# Replacements in a minibinder against an acyl-CoA thioesterase

Target, an acyl-CoA thioesterase from a Rhodospirillaceae bacterium: MSEDAEIDLTDPDSFEFWAVENIRIADTDMGGHINNTAIAGYVESGRVARLRTAMDQRGPGERWVIANVNIDFRAEAHPPGQVRIGTCLLKLGGKSVTLGAGIFKDDRCIATAHSVMVFLQGTDTAPIPDAVRQSLAAGPKV

Starting binder, 64 residues: RLRRAKIRVIVSETEDGRVDVYIMVTKGGKTKFKRINLKKKDLPKLDERFIGKIAEELLKEIDR

Backbone model:
């Protein structure tokens, strides 16, 4: 057995939360490929939607900010159609969360990402509110 | 061989209430990066779409 027990973000079964985005004309380049800016936008959409499931009622000044993002572009993809955006919680800290993402077109993984988000109150880092932490830990509700 | 690209972004606080954002792109063994210094109050404006836009510029530099 190796130490590679980390979650495989290229595997759709790794994700408990899914979003769908229609591929827009603006998402493609002249070669007919979905461009990298659009793929980064799909990662963003998944992150925002997943965090919203745990933080529907935000207090004043409460926000998430990026501390780290890694995106691996794994395959080219083409319109038309939709992408499926898997997002999963990889780690829950006191002031931060780590999210994994997988972007899929036609059942093929085209990108994966890791994001570390830090919770702010105003301009300062702050502990994640207990209700938000509990909701994140429980996973997205049906 | 040159099918893959990677983006790495690191945000680090500096001593003056500001942050450094390093956006790094690697493709085919070549790496380009950009450093952006922001006030902490502007950090929420940093999102993946903005990062992707910078990454496209860096990829063009790699391919040049």
């Amino acid at each position: 057995m190796s130490e590679d027990a980390e979650i495989d973000l290229t595997d759709p079964d790794s994700f408990e939360f899914w979003a769908v985005e229609n591929i827009r004309i603006a998402d493609t380049d002249m070669g007919g490929h979905i461009n990298n800016t659009a793929i980064a936008g799909y990662v963003e959409s998944g992150r925002v939607a997943r965090l919203r499931t745990a933080m529907d009622q935000r207090g004043p000044g409460e926000r998430w900010v990026i501390a780290n993002v890694n995106i691996d572009f794994r395959a080219e993809a083409h319109p038309p159609g939709q992408v499926r955006i898997g997002t999963c919680l990889l780690k829950l800290g006191g002031k931060s969360v780590t999210l994994g993402a997988g972007i899929f077109k036609d059942d093929r993984c085209i990108a994966t990402a890791h994001s570390v988000m830090v919770f702010l109150q105003g301009t300062d880092t702050a502990p994640i509110p207990d209700a938000v932490r509990q909701s994140l830990a429980a996973g997205p509700k049906v | 061989r040159l099918r893959r690209a990677k983006i790495r972004v690191i945000v680090s606080e500096t001593e003056d209430g500001r942050v450094d954002v390093y956006i790094m792109v690697t493709k085919g063994g070549k790496t380009k990066f950009k450093r952006i210094n922001l006030k902490k109050k502007d950090l929420p404006k940093l999102d993946e779409r903005f990062i992707g836009k910078i990454a496209e510029e860096l990829l063009k530099e790699i391919d040049r």

The site combines a target strand, running from Val65 to Phe73, with a neighboring helical surface that includes Asn36, Thr37, Ala40, Glu44 and Arg47. The binder's first strand pairs with that strand, while its second helix lies against the helical surface.

All structures and effects of sequence changes described here are computed, not measured. Each variant is compared with the baseline, the best design up to that point.

## The second helix

The replacement p.Glu48Arg, placed in the baseline, shifts predicted binding far in the unfavorable direction. Binder Glu48 rests on target Ala40, Glu44 and Arg47, forming a salt bridge with the last while sitting near the like charge of Glu44. The variant has no reliable pose, but a long, positive side chain plausibly fits poorly beside target Arg47.

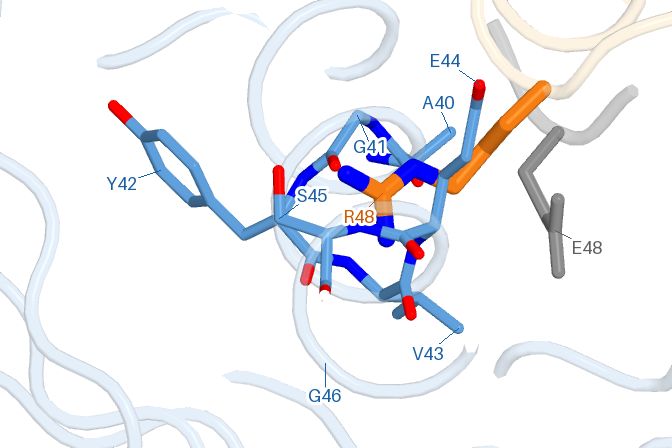
p.Glu48Arg is overlaid on the baseline pose near target Ala40 and Glu44, with the old side chain gray, the new one orange and target residues blue. Each close-up shows one of several predicted models, with close polar atoms joined by dashes; the text follows the consensus of the predictions, so the two can differ.

The p.Ile51Met variant's affinity probably sinks far below the baseline. Binder Ile51 only grazes target Ile66 and Val69, and no dependable pose emerges with methionine. Such light contact does not explain the loss, though the branched side chain may support the binder's own fold.

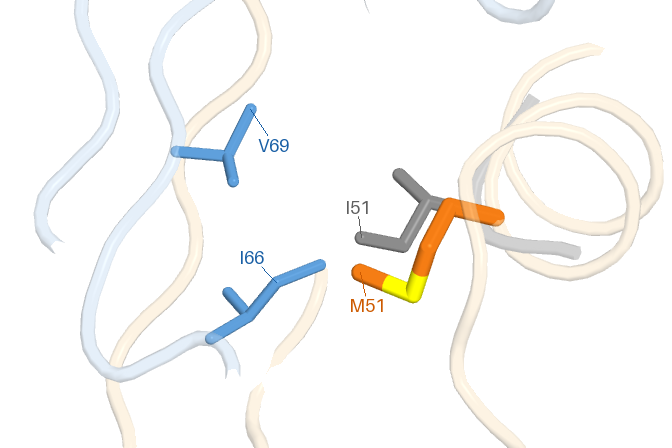
p.Ile51Met is overlaid on the baseline pose beside target Ile66 and Val69.

## The paired strand and the helix beside it

Introducing p.Val11Trp and p.Gly52Gln is expected to lower binding sharply. Binder Val11 pairs backbones with target Ala67 and packs against it, while the backbone of binder Gly52 hydrogen-bonds to target Thr37. Both replacements add bulk where the chains come close, so either could explain why the complex becomes uncertain.

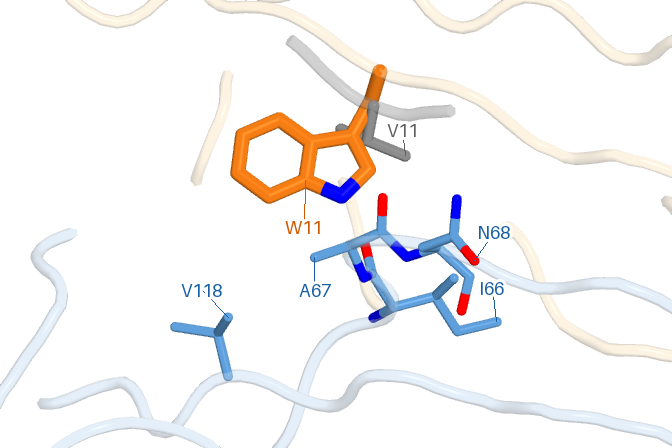
p.Val11Trp is overlaid on the baseline pose near target Ile66, Ala67 and Asn68.

Introducing p.Arg4Met and p.Val11Asp into the binder greatly lowers its predicted affinity. Binder Arg4, in a loop, merely brushes target Phe73. Aspartate is the likelier culprit, since it favors strands poorly and brings charge to the nonpolar contact with target Ala67, but no trustworthy pose confirms this.

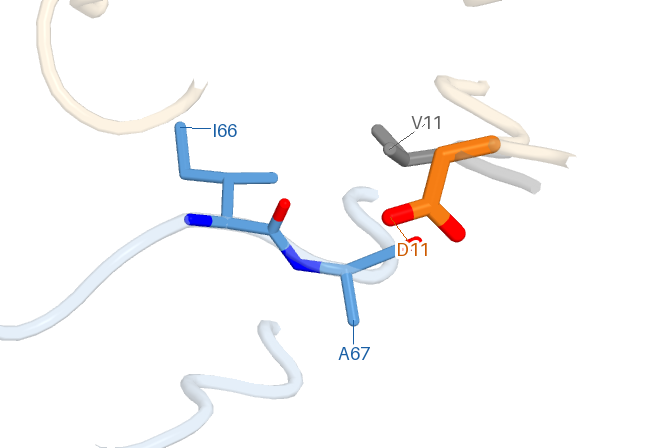
p.Val11Asp is overlaid on the baseline pose beside target Ile66 and Ala67.

In the model, p.Ile7Leu makes the binder bind better. Both side chains pack on target Ile71 and Phe73, and the backbone pairing with Ile71 persists. The contacts therefore do not explain the gain, although leucine's different branching may fit this hydrophobic patch more closely. Leu7 enters the baseline.

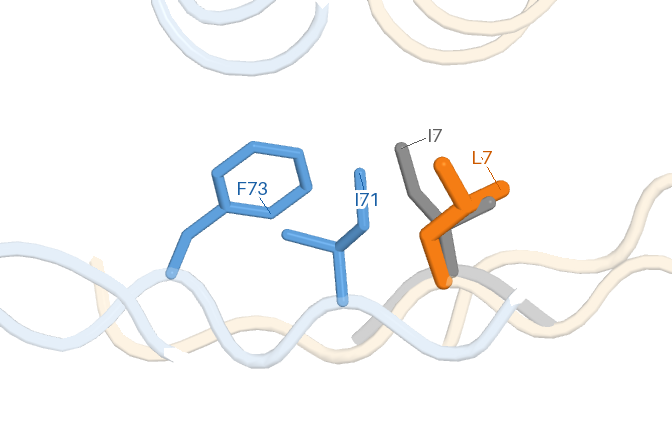
p.Ile7Leu is shown beside target Ile71 and Phe73.

After p.Lys6Arg, p.Leu7Val and p.Glu48Arg, the binder is expected to show a large loss in affinity. Binder Lys6 lightly touches target Ile71 and Asp72, and valine would shorten the reach of position 7 toward Ile71 and Phe73. The pose is unresolved, and since Arg48 alone was already very costly, little can be inferred about the other two.

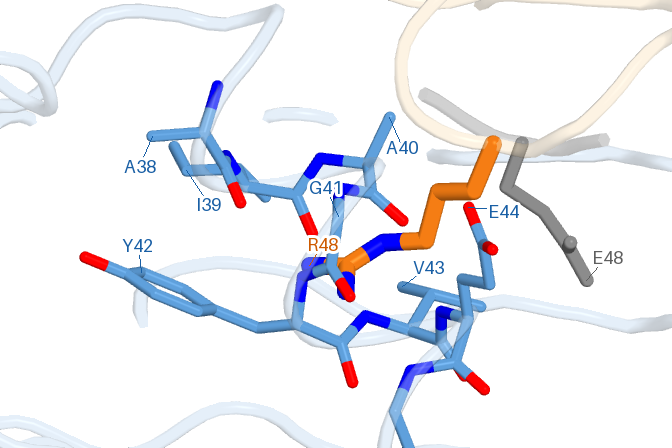
p.Glu48Arg is overlaid on the baseline pose near target Ala40, Gly41 and Glu44.

Placing p.Glu56Leu in the baseline shifts modelled binding strongly for the worse. Binder Glu56, in the second helix, packs on target Asn36 and hydrogen-bonds to its side chain and backbone, despite the like charge of nearby target Asp29. The variant cannot be placed with confidence, but leucine's inability to make those bonds is a likely cause.

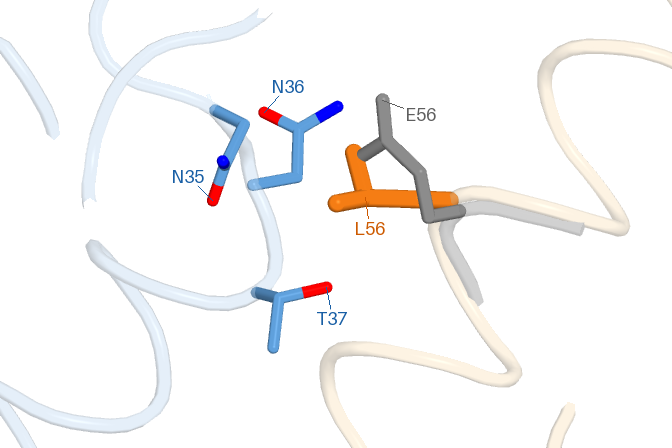
p.Glu56Leu is overlaid on the baseline pose near target Asn35, Asn36 and Thr37.

With p.Ala5Leu, p.Leu7Met and p.Val9Lys, affinity probably falls far below the baseline. These binder positions pair with and pack on target Phe73, Ile71 and Val69, respectively. Lysine would bring charge into that hydrophobic row, but with three replacements and no credible pose, the cause stays open.

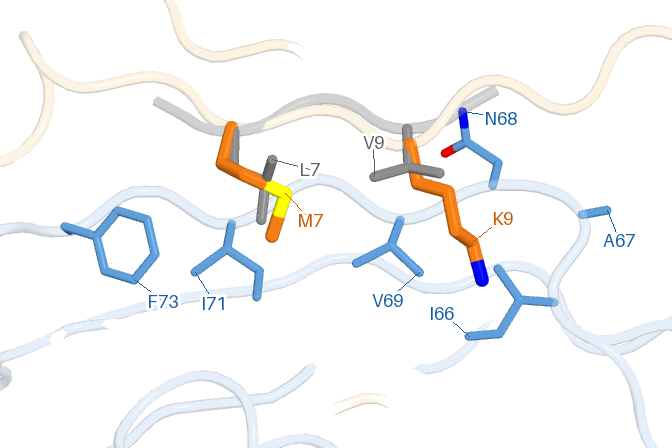
p.Leu7Met and p.Val9Lys are overlaid on the baseline pose along target Val69, Ile71 and Phe73.

## Around target Glu44

Introducing p.Lys41Ser and p.Glu48Met is predicted to raise binding greatly. Binder position 41, in the first helix, gives up a faint contact with target Thr123. Met48 loses the salt bridge to target Arg47 but keeps the packing on Ala40, Glu44 and Ile66, reaches Val69, and makes a backbone hydrogen bond to Glu44.

Nearby, binder Arg49 gains packing on target Thr37, while binder Leu46 and Asp47 ease away from target Ile66 and Glu44. Methionine plausibly helps by covering nonpolar surface and removing charge repulsion, though it is never tested alone. Both replacements are carried forward.

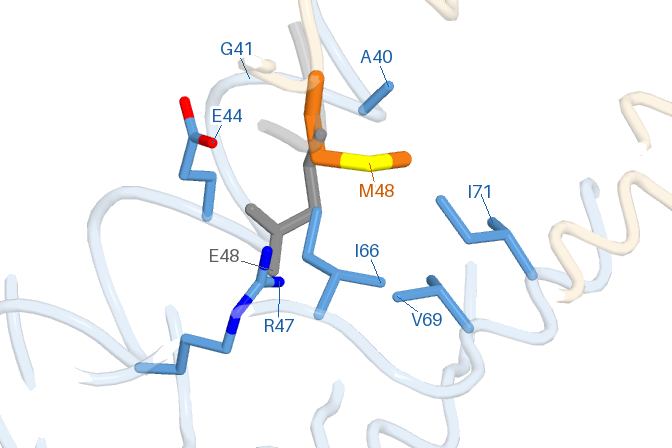
p.Glu48Met is shown among target Ala40, Glu44, Arg47, Ile66 and Val69.

Introducing p.Leu2Met, p.Lys45Tyr and p.Asp47Arg raises the binder's computed affinity. Met2, in the opening loop, adds target Ala75 to leucine's contact with Glu76. Tyr45, in the first helix, skims target Arg63, where lysine had no steady partner. Binder Arg47, in the next loop, packs on target Glu44 and forms a salt bridge, where aspartate hardly touched. Charge pairing is an attractive explanation, but the credit is shared, and all three join the baseline.

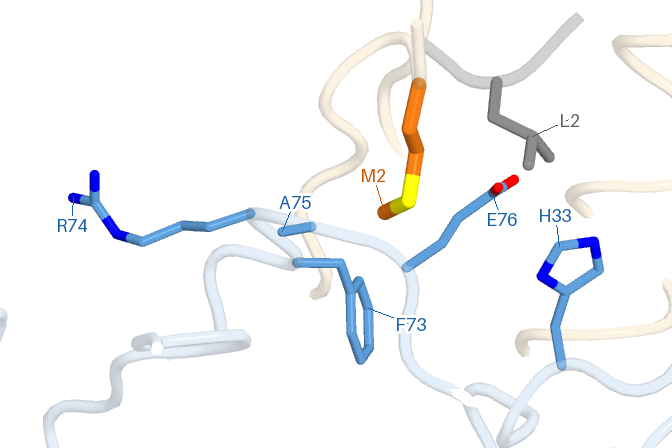
p.Leu2Met is shown near target Arg74, Ala75 and Glu76.

## Along target Asn68

In the model, p.Arg8Asn, p.Thr14Ala and p.Phe33Met make the binder bind much as before. Binder Asn8 hydrogen-bonds to target Asn68, which arginine only grazed, but binder Val9 loses its packing on target Val69. Binder strand positions 14 and 33 have no steady target contact before or after. The baseline stands.

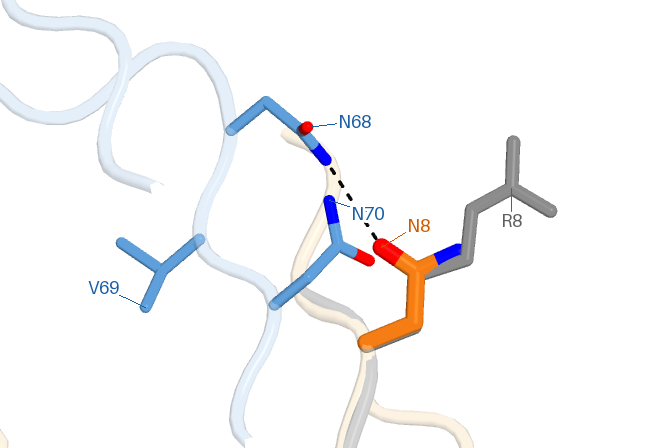
p.Arg8Asn is shown beside target Asn68, Val69 and Asn70.

After p.Ile10Thr, the binder is expected to show rough parity with the baseline. Isoleucine sits lightly against target Ala67 and Asn68, whereas threonine hydrogen-bonds to Asn68. Binder Val9 again loses packing on target Val69, which may offset the new bond. The replacement is not kept.

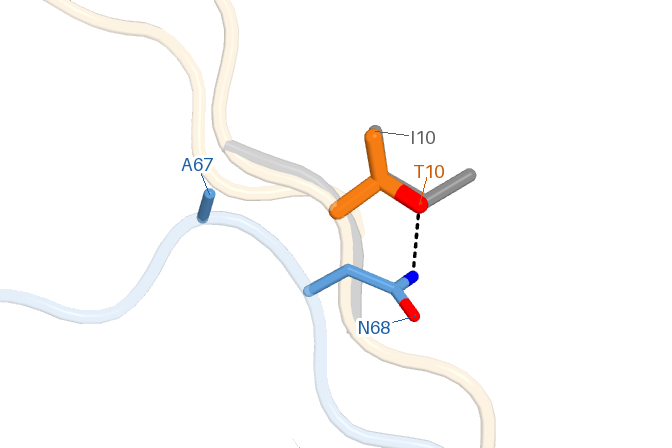
p.Ile10Thr is shown beside target Ala67 and Asn68.

## The edges of the interface

Placed in the baseline, p.Glu56Gln and p.Leu59Pro shift predicted binding unfavorably. Binder Gln56 hydrogen-bonds to target Thr37, abandoning glutamate's hold on Asn36. Pro59 loses leucine's marginal contact with Asn36 and may distort the second helix. Binder Val9 also loses its backbone bond to target Asn68. Either replacement could be responsible.

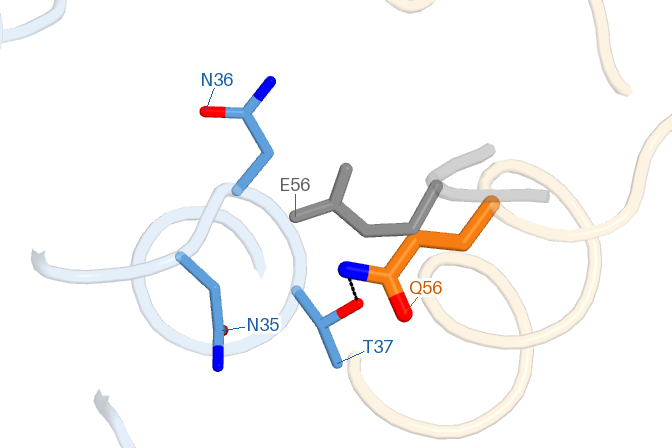
p.Glu56Gln is shown near target Asn35, Asn36 and Thr37.

The affinity of the variant with p.Arg1Ser and p.Met24Glu probably stays level with the baseline. Neither the binder's first residue nor position 24, in its second strand, steadily contacts the target in either form. Elsewhere, binder Arg8 packs on target Asn70 and binder Lys40 forms a salt bridge with target Asp124, to no evident benefit. Neither replacement is kept.

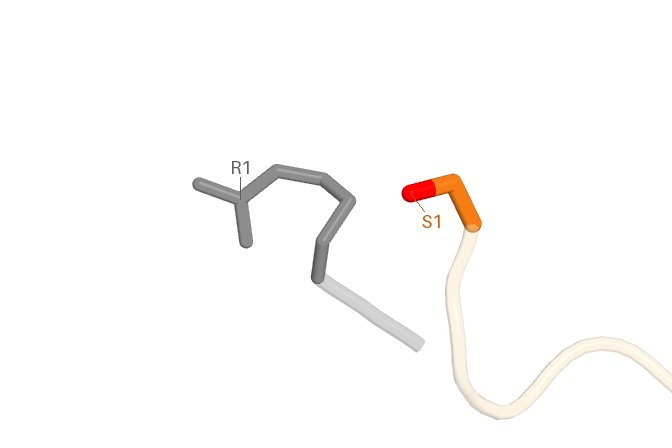
p.Arg1Ser is shown with the old binder overlaid on the new pose and no target residue close enough to draw.

Introducing p.Arg4Trp, p.Leu43Phe and p.Glu56Leu is expected to lower binding. Binder Trp4 trades arginine's like-charge contact with target Arg74 for packing and backbone pairing with Phe73. Binder Phe43 adds target Ile66 to leucine's contact with Val65. Binder Arg3 and Lys40 gain salt bridges to target Asp72 and Asp124, while binder Lys6 leaves Asp72. However, Leu56 loses target Asn36 and only brushes Thr37. Given its earlier cost alone, Leu56 probably outweighs the added contacts.

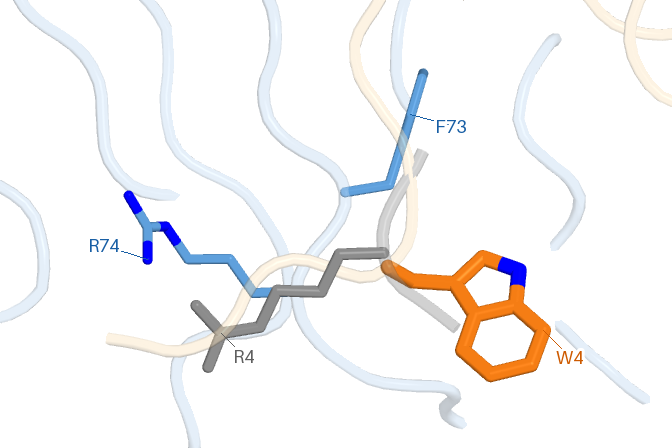
p.Arg4Trp is shown beside target Phe73 and Arg74.

Introducing p.Arg1Ser alone leaves the binder's predicted affinity about the same. Neither residue makes a lasting target contact, so this terminal charge appears dispensable. The baseline is unchanged.

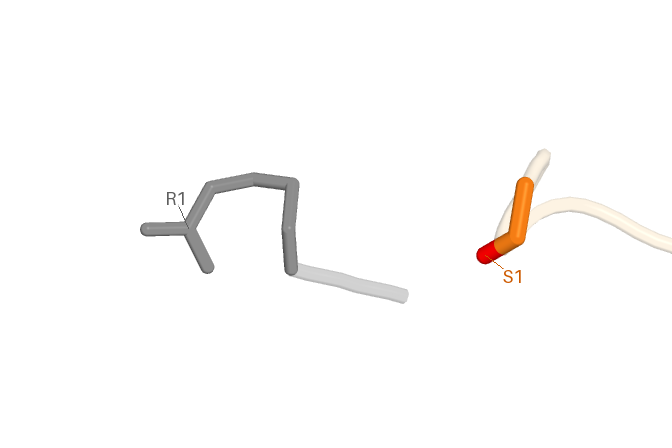
p.Arg1Ser is shown with the old binder laid over the new pose, without any nearby target residue.

In the model, p.Lys40Arg and p.Leu43Ala make little difference to binding. In the binder's first helix, Arg40 packs on target Thr123, which lysine only skimmed, while Ala43 gives up most of leucine's contact with target Val65. Binder Pro44 exchanges Val65 for target Leu120, and binder Tyr45 hydrogen-bonds to target Arg63. Gains and losses may cancel, and neither replacement is kept.

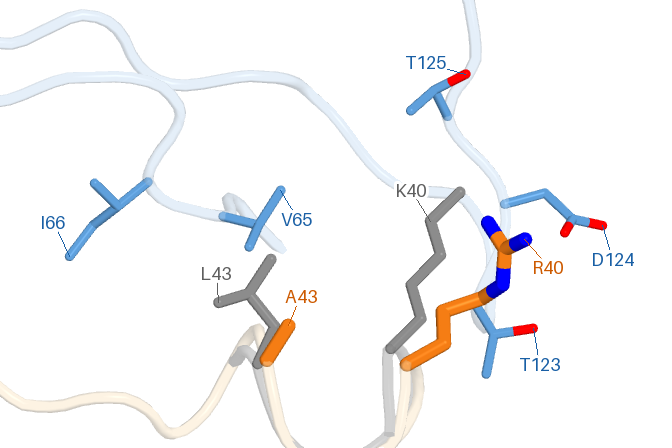
p.Lys40Arg and p.Leu43Ala are shown near target Val65, Ile66 and Thr123.

## What the target favors

The best design carries p.Leu2Met, p.Ile7Leu, p.Lys41Ser, p.Lys45Tyr, p.Asp47Arg and p.Glu48Met. Its interface is modelled with confidence, and it is predicted to bind far better than the starting binder.

Final binder: RMRRAKLRVIVSETEDGRVDVYIMVTKGGKTKFKRINLKKSDLPYLRMRFIGKIAEELLKEIDR

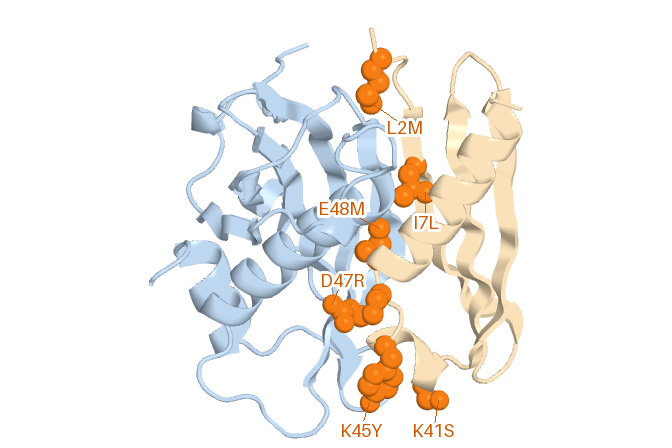
The whole final complex shows the target in pale blue, the binder in pale orange and side chains that differ from the start as orange spheres.

The predictions favor a binder strand whose Ala5, Leu7, Val9 and Val11 pair with target Phe73, Ile71, Val69 and Ala67. These side chains are nonpolar and modest in size, with leucine preferred over isoleucine at position 7. Variants bringing charge or much bulk into this row fare badly, although each carries other replacements too.

On the helical side, the predictions favor uncharged, flexible Met48 over target Ala40, Ile66 and Val69, with a positive residue at binder position 47 to meet target Glu44. Both preferences come from combined replacements. They also favor keeping binder Ile51, Glu56 for its hydrogen bonding to target Asn36 and, less certainly, Gly52 for its close approach to target Thr37.

The clearest replacements to avoid are arginine at binder position 48, methionine at 51 and leucine at 56, with proline at 59 also suspect. Extra hydrogen bonds to target Asn68 and extra contacts with the loop around target Thr123 bring no predicted gain.